Biochemist: How does a binder hold a largely helical surface where greasy side chains lie among acids and bases? It has to cover the former without stranding charges. Our target is a NIPSNAP family protein from Rhodobacterales: MLTCIIQYQIAHHKRAQFQTYARMWGEAIPRNGAELRGYFAPHEGSATLGYGIYDIPSLAEYEAYRARLAQDPLARAAFDLARDEQLLIREDRTFLHRIDRA

The binder is a nanobody, numbered sequentially rather than by an antibody scheme: DVQLVESGGGSVQAGGSLRLSCAASGKSLIDFPVGWFRQAPGKEREGVAAGILRRGKIYYADSVKGRFTVSLDNAENTVYLQMNSLKPEDTALYYCAAIDIPDDDDDEGPPLSYWGQGTQVTVSS

The two are predicted to dock like this:
């Protein structure tokens, strides 16, 4: 089981568009087979730092998941929103494994 | 809250047309991400069409592209799915969905999406 952490740098004045984007992924991610842990918007501190976090069984399943997203109209609409609104300055994706408590 | 009610399903022969309606109460859907989804027996629910209607760009599944069209009657707050050239493989329970965008930035709760109960489309050969 892997955890994917997406760190977003949200463009200035695009917080409302990020909320729309994140809610679209809240629907699209689970329907395409990943376990969504949540989307997180700035609350205190940074005004532009956001996160999307989900679990997926393996990198092989991640590749299959990405292929499913490419055919999902809602996921395509989310990609389009981010592109057309230039809503993200930066998107860093990291795949981590959990260190279990003993 | 927003309620969605689908209608317009039914039985039709291959090559026929149907128009599904998704009437919304509460908030106007023009700025919301909206979509049509379907589930055939024994299959996973799949996206048929989705987009943000004010932005004017709707994405379609490859299997329906060119045959299905989404539109909005903003005065009636109703989203339509026009289905032309229907095929037996289009037989499914069809759902509309909308992703609520709060006016306030109270976003500490879970993502909110609204789904209708579905309307059955049956296409016979």
């Amino acid at each position: 089981m892997l955890t994917c952490i997406i760190q977003y740098q949200i463009a200035h004045h695009k917080r409302a568009q990020f909320q729309t984007y994140a809610r679209m992924w809240g629907e699209a991610i689970p329907r395409n087979g990943a376990e969504l842990r949540g989307y997180f918007a700035p609350h205190e501190g940074s005004a532009t730092l956001g996160y999307g976090i989900y679990d997926i069984p393996s990198l092989a399943e991640y590749e299959a998941y990405r292929a499913r997203l490419a055919q999902d109209p809602l996921a395509r609409a989310a990609f389009d929103l981010a592109r057309d609104e230039q809503l993200l300055i930066r998107e860093d994706r990291t795949f981590l494994h959990r260190i279990d408590r003993a | 809250d927003v309620q969605l009610v689908e209608s317009g399903g039914g039985s039709v022969q291959a090559g026929g047309s149907l128009r599904l309606s998704c009437a919304a109460s509460g908030k106007s859907l023009i700025d919301f991400p909206v979509g049509w989804f379907r589930q055939a027996p024994g299959k996973e629910r799949e996206g048929v069409a989705a987009g943000i209607l004010r932005r004017g760009k709707i994405y379609y599944a490859d299997s329906v592209k060119g045959r299905f069209t989404v539109s909005l009657d903003n005065a009636e707050n109703t989203v339509y799915l026009q289905m032309n050239s229907l095929k037996p493989e289009d037989t499914a329970l069809y759902y509309c969905a909308a992703i609520d965008i709060p006016d306030d930035d109270d976003d500490e709760g879970p993502p909110l999406s609204y789904w209708g109960q579905g309307t059955q489309v049956t296409v016979s050969s």

Structural biologist: Every structure and outcome here comes from computation, not measurement. Each round mutates the parent, meaning the best design so far.

Biochemist: Round one pairs Ala50→Leu in CDR2 with Glu108→Asn in CDR3. What do those residues touch?

Structural biologist: Ala50 rests on target Pro73 and Leu74, while Glu108 has no steady partner. The variant scores far below the parent, with no reliable pose. Leucine may be too bulky, but the mutations aren't separated.

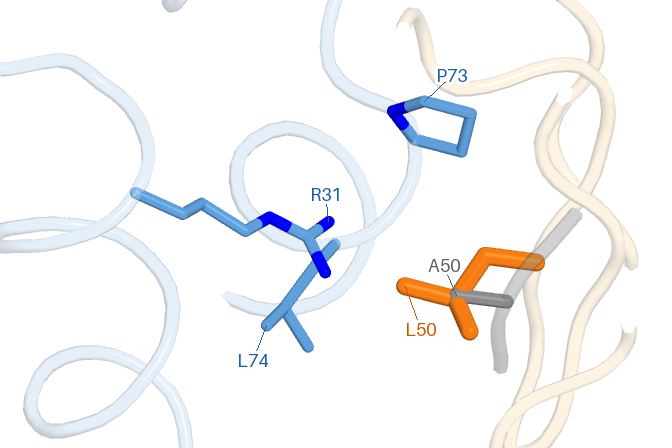
Ala50→Leu near target Pro73 and Leu74, with the old side chain gray, the new orange and the target blue. Here and below, any dashes link polar atoms that lie close in one sampled model; the description keeps to bonds found in a majority of the models.

Biochemist: And Pro33→Tyr in CDR1, with Asp105→Trp in CDR3?

Structural biologist: Pro33 lies against target Thr20 and Met24, and Asp105 grazes Gln19. Predicted binding is much weaker, and no convincing pose emerges. Either large ring might obstruct docking.

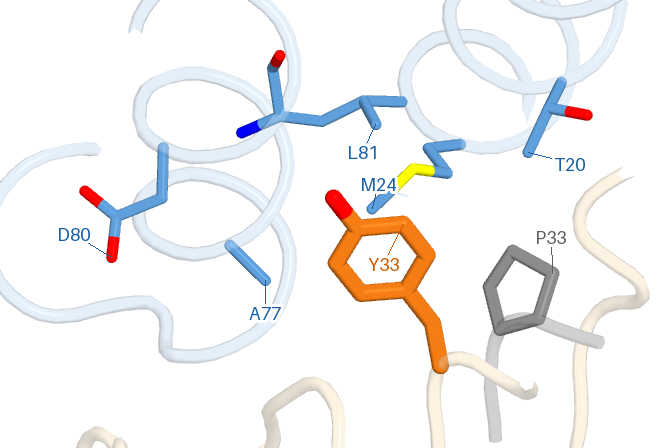
Pro33→Tyr near target Thr20 and Met24.

Biochemist: What about Lys57→His in CDR2?

Structural biologist: Lys57 forms a salt bridge with target Asp80, close to the like-charged Arg83. The mutant scores below the parent. Histidine, shorter and mostly neutral, scarcely reaches Asp80, so the lost bridge probably matters.

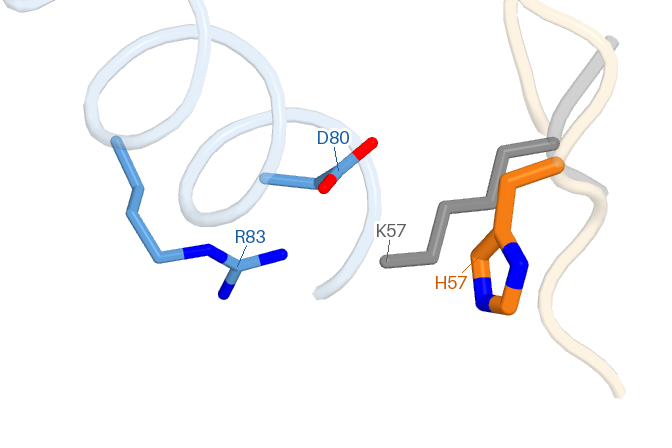
Lys57→His beside target Asp80 and Arg83.

Biochemist: Next come Asp107→Gln and Ser113→Arg, in CDR3.

Structural biologist: Asp107 brushes target Gln19 and Arg23, and Ser113 hydrogen-bonds to Glu27. This pair is predicted to bind more weakly. Gln107 has no steady contact, though Arg113 bridges to Glu27. An exposed salt bridge may barely repay the water it displaces.

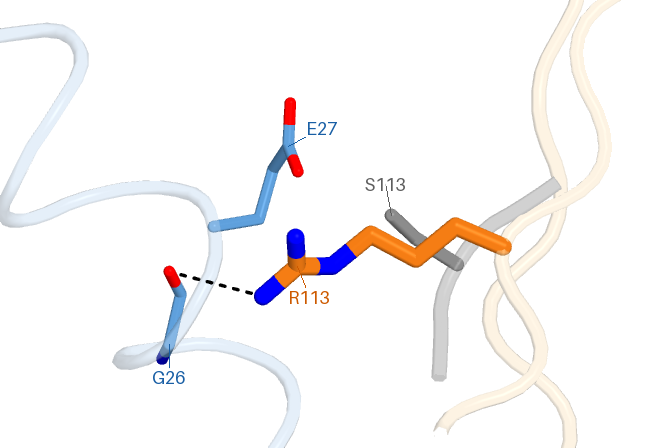
Ser113→Arg beside target Glu27.

Biochemist: How does Tyr59→Trp in CDR2 fare?

Structural biologist: Tyr59 spans target Pro73, Arg76, Ala77 and Asp80, hydrogen-bonding to that aspartate. Tryptophan scores far lower and yields no dependable pose. Its broader ring, lacking the hydroxyl, presumably fits poorly.

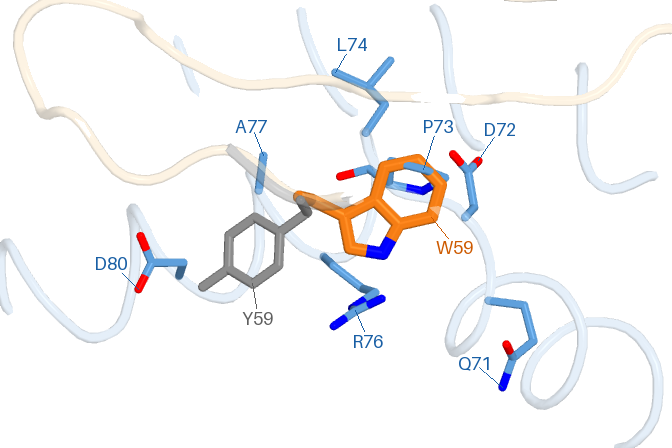
Tyr59→Trp laid onto the parent's pose, near target Pro73, Arg76, Ala77 and Asp80.

Biochemist: And Pro33→Val?

Structural biologist: That replaces the proline touching target Thr20 and Met24. The design is predicted to bind more tightly and becomes the parent. Val33 keeps Met24 and the pose shifts: binder Phe37 reaches target Leu74 and binder Ile99 reaches Thr20, while Lys57 loses its bridge. A compact hydrophobic side chain may let the nanobody settle better.

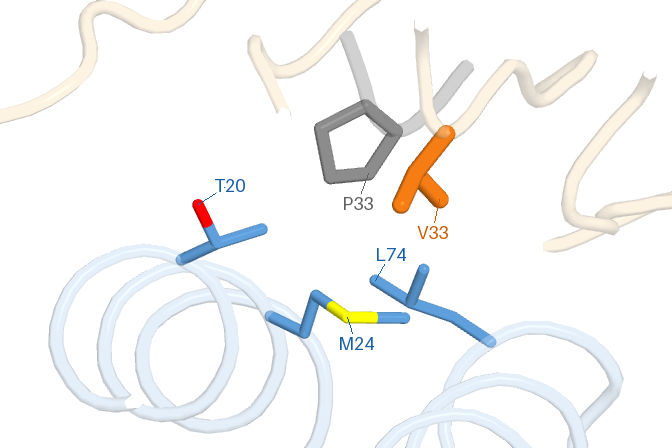
Pro33→Val near target Thr20, Met24 and Leu74.

Biochemist: With Val33 in place, what of Pro102→Leu and Pro111→Asp in CDR3?

Structural biologist: Pro102 now rests on target Ala16 and Pro111 on Gln19 and Thr20, their backbones hydrogen-bonding to Gln17 and Arg23 respectively. The score falls far below the parent's. Leu102 keeps only Ala16, and Asp111 just skims Arg23. Losing both backbone bonds plausibly loosens the loop.

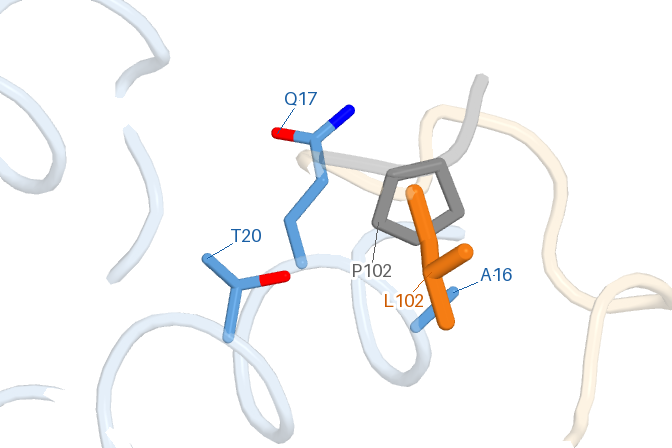
Pro102→Leu near target Ala16, Gln17 and Thr20.

Biochemist: Then Tyr59→Thr?

Structural biologist: Tyrosine still covers target Pro73, Arg76, Ala77 and Asp80. With threonine, predicted binding is far weaker. Only Pro73 and Arg76 remain in contact with it, although binder Lys57 regains its bridge. Threonine's hydroxyl seems too short-reaching to serve Asp80.

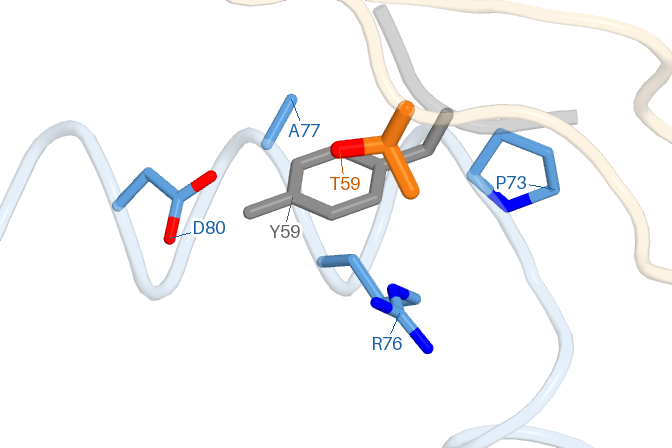
Tyr59→Thr facing target Pro73, Arg76, Ala77 and Asp80.

Biochemist: What about Tyr59→Leu, with Asp104→Glu in CDR3?

Structural biologist: Tyr59 has those same partners, and Asp104 bridges to target Lys14 and hydrogen-bonds to Gln17. Together the mutations score far below the parent. Leu59 retains all but Asp80, while Glu104 merely grazes Ala16. Lost polar bonds at either position could be responsible.

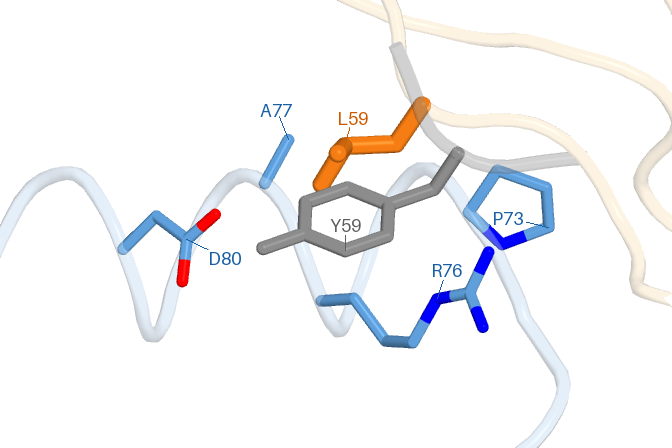
Tyr59→Leu facing target Pro73, Arg76, Ala77 and Asp80.

Biochemist: Now Pro102→Arg and Asp106→Tyr, both in CDR3.

Structural biologist: Pro102 holds target Ala16 and Gln17, whereas Asp106 hardly meets Ala16. The variant is predicted to bind much more weakly. Neither replacement finds a steady partner, and binder Pro111 loses Gln19 and Arg23, suggesting that the loop is displaced.

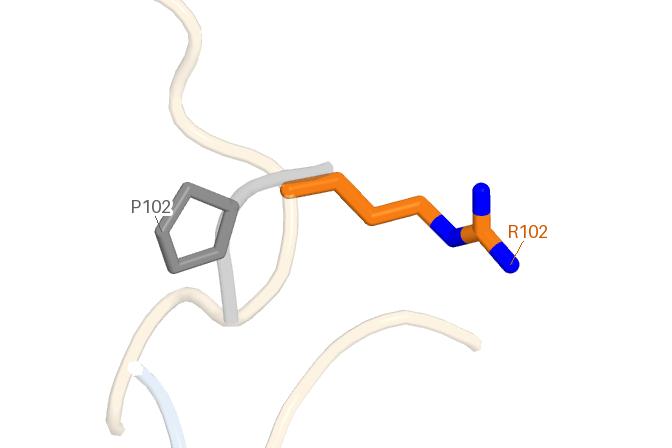
Pro102→Arg, with the old binder laid onto the new pose and no target residue close enough to draw.

Biochemist: And Ala50→Met with Ile99→Arg in CDR3?

Structural biologist: Ala50 touches target Pro73 and Leu74, and Ile99 lies across Thr20, Arg23 and Met24. This scores far lower, without a trustworthy pose. Arginine would bring positive charge beside Arg23, but methionine may contribute too.

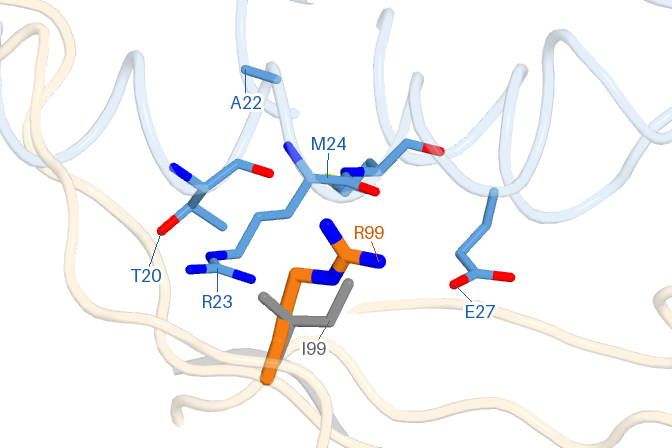
Ile99→Arg laid onto the parent's pose, near target Thr20, Arg23, Met24 and Glu27.

Biochemist: What does Ala50→Met do alone?

Structural biologist: It replaces just the methyl group against target Pro73 and Leu74, and again scores far below the parent. Methionine touches the same residues, so contacts don't explain the drop. Limited room would fit both this and the leucine variant.

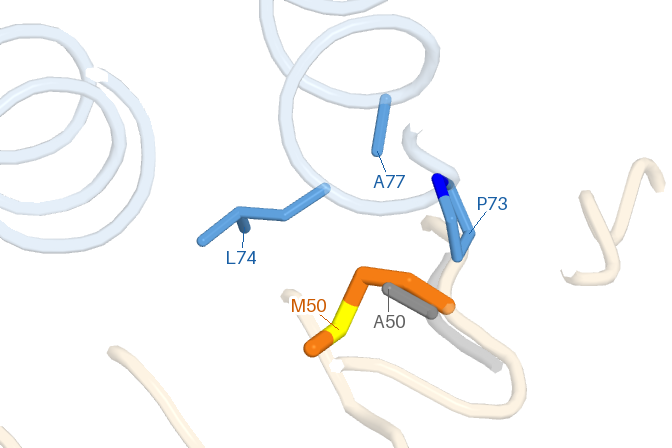
Ala50→Met near target Pro73, Leu74 and Ala77.

Biochemist: Next are Gly109→Ala and Pro110→Ile in CDR3.

Structural biologist: Gly109 has no steady contact, and Pro110 skims target Gln19 and Arg23. The pair scores above the parent and is carried forward. Both new residues touch only lightly, but binder Asp105 gains a backbone-to-backbone hydrogen bond with target His13, and binder Asp107 bridges to Arg15. The benefit probably comes through loop shape.

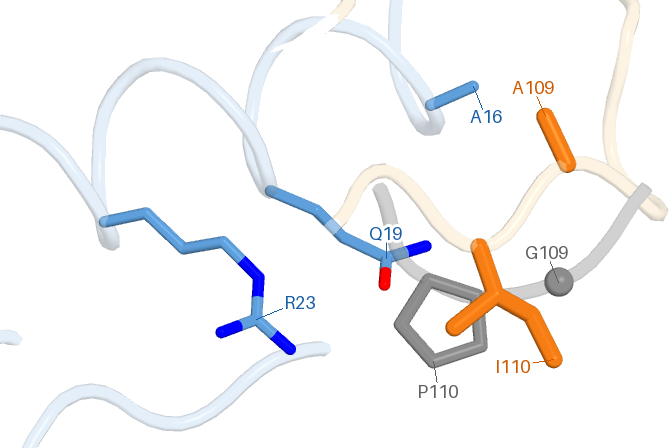
Gly109→Ala and Pro110→Ile near target Ala16, Gln19 and Arg23.

Biochemist: On that parent, Ile99→Val with Ile101→Tyr, also in CDR3?

Structural biologist: Ile99 covers target Thr20, Arg23 and Met24, and Ile101 touches Leu81. Binding is predicted to weaken. Tyr101 adds Gln17, Thr20 and a hydrogen bond to Glu85, but Val99 no longer reaches Met24. That hydrophobic loss may outweigh the additions.

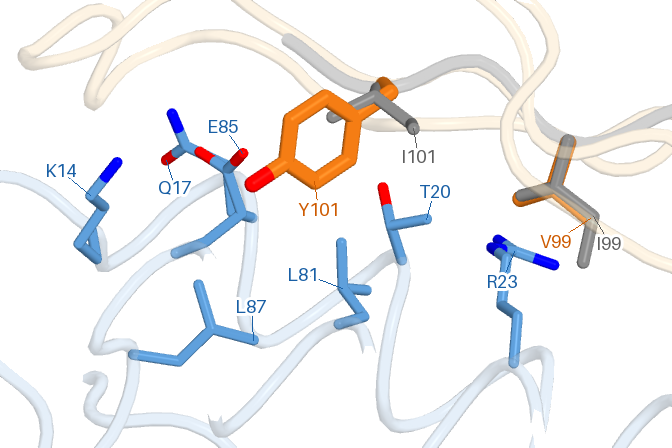
Ile99→Val and Ile101→Tyr near target Thr20, Arg23, Leu81 and Glu85.

Biochemist: And Arg55→Ser in CDR2, with Ile101→Leu?

Structural biologist: Arg55 bridges to target Asp84, and Ile101 meets Leu81. The score is about level with the parent, which stays. Ser55 has no steady partner, while Leu101 keeps Leu81 and adds Thr20. Perhaps the bridge is dispensable, or leucine compensates.

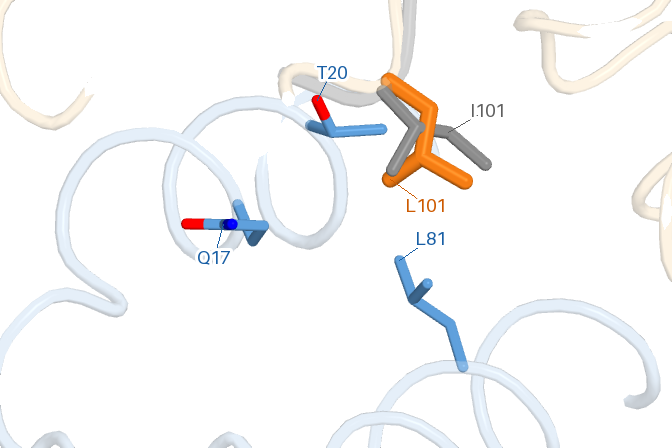
Ile101→Leu near target Gln17, Thr20 and Leu81.

Biochemist: What about Ile52→Asp in CDR2, with Ile99→Glu?

Structural biologist: Ile52 leans on target Asp80 and Leu81, and Ile99 on Thr20, Arg23 and Met24. Much weaker binding is predicted. Asp52 loses its contacts and Glu99 keeps only Met24. Carboxylates are costly to bury, and Asp80 could repel Asp52.

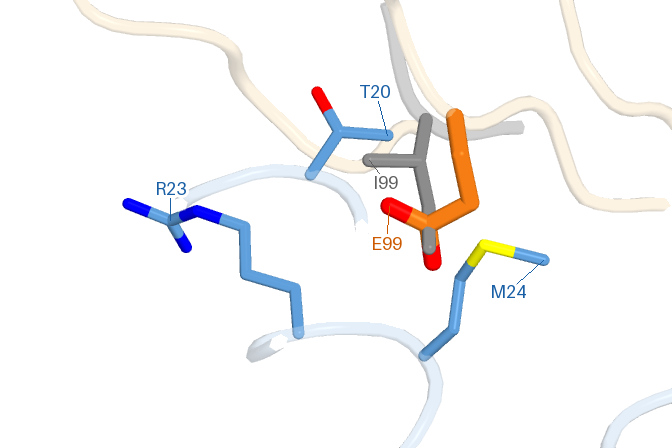
Ile99→Glu near target Thr20, Arg23 and Met24.

Biochemist: Then Asp100→Asn and Pro111→Ala in CDR3?

Structural biologist: Asp100's backbone bonds to target Thr20. Pro111 touches Gln19, and its backbone bonds to Arg23. This design is predicted to bind more tightly and becomes the parent. Asn100 keeps its bond, and Ala111 adds contact with Thr20 and a backbone bond to Gln19, although binder Ile52 loses its contacts. Alanine's backbone NH, which proline lacks, could help, as could removing the charge at 100.

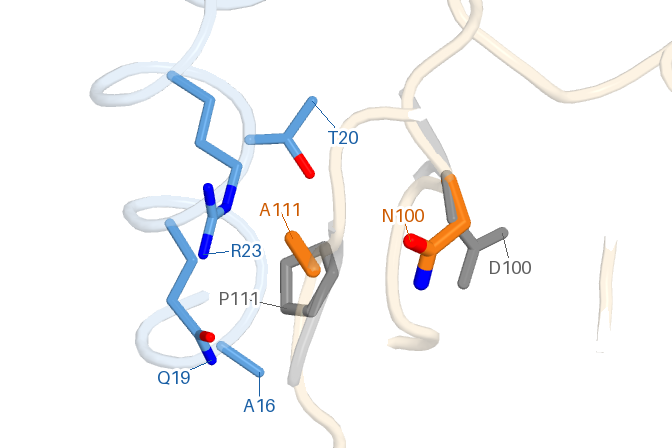
Asp100→Asn and Pro111→Ala near target Gln19, Thr20 and Arg23.

Biochemist: And Ile99→Leu with Pro102→Leu?

Structural biologist: Ile99 still covers target Thr20, Arg23 and Met24, while Pro102 holds Ala16 and Gln17. The variant scores far below the parent. Leu99 keeps those partners and Leu102 keeps the backbone bond to Gln17, so contacts explain little. Isoleucine's branching or proline's rigidity may matter.

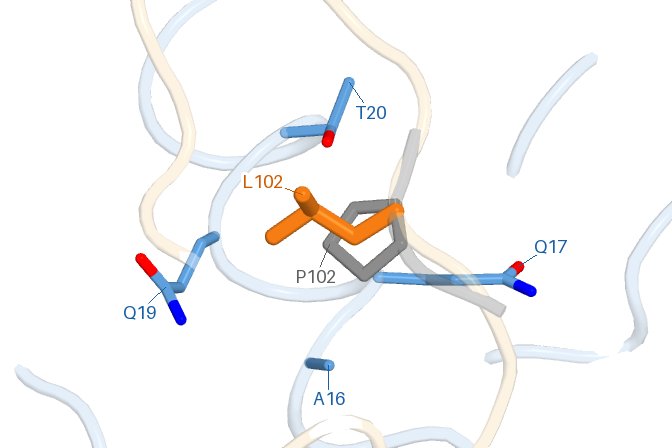
Pro102→Leu near target Ala16, Gln17, Gln19 and Thr20.

Biochemist: Which design is best overall?

Structural biologist: The one carrying Pro33→Val, Asp100→Asn, Gly109→Ala, Pro110→Ile and Pro111→Ala. It scores far above the start, with a confidently predicted interface: DVQLVESGGGSVQAGGSLRLSCAASGKSLIDFVVGWFRQAPGKEREGVAAGILRRGKIYYADSVKGRFTVSLDNAENTVYLQMNSLKPEDTALYYCAAINIPDDDDDEAIALSYWGQGTQVTVSS

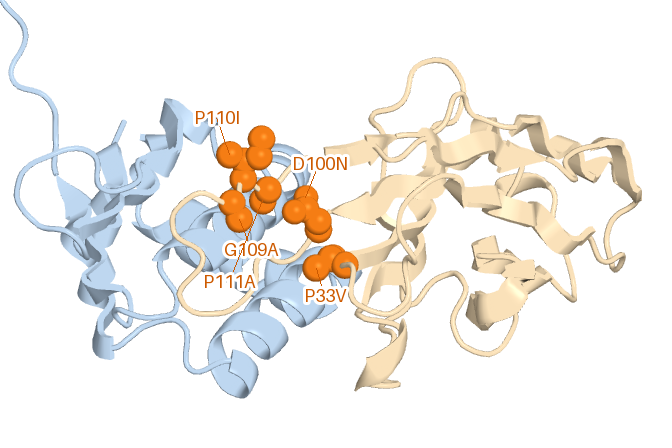
The final complex, with the target pale blue, the binder pale orange and the changed side chains as orange spheres.

Biochemist: So what does this target want?

Structural biologist: The predictions favor compact hydrophobic groups on its nonpolar patches: binder Val33 and Ile99 against Met24, and little Ala50 against Pro73 and Leu74. They favor Tyr59, whose ring covers the helix while its hydroxyl reaches target Asp80, with positive Lys57 alongside.

In CDR3, the favored loop keeps Pro102 and places the backbones of Asn100, Ala109 and Ala111 against target Thr20, Gln19 and Arg23. Its Asp104 and Asp107 meet target Lys14 and Arg15.

Avoid bulk at binder position 50 and replacing Tyr59. Charge at 52 or 99 and replacing Pro102 also look unfavorable, though that evidence comes only from paired mutations.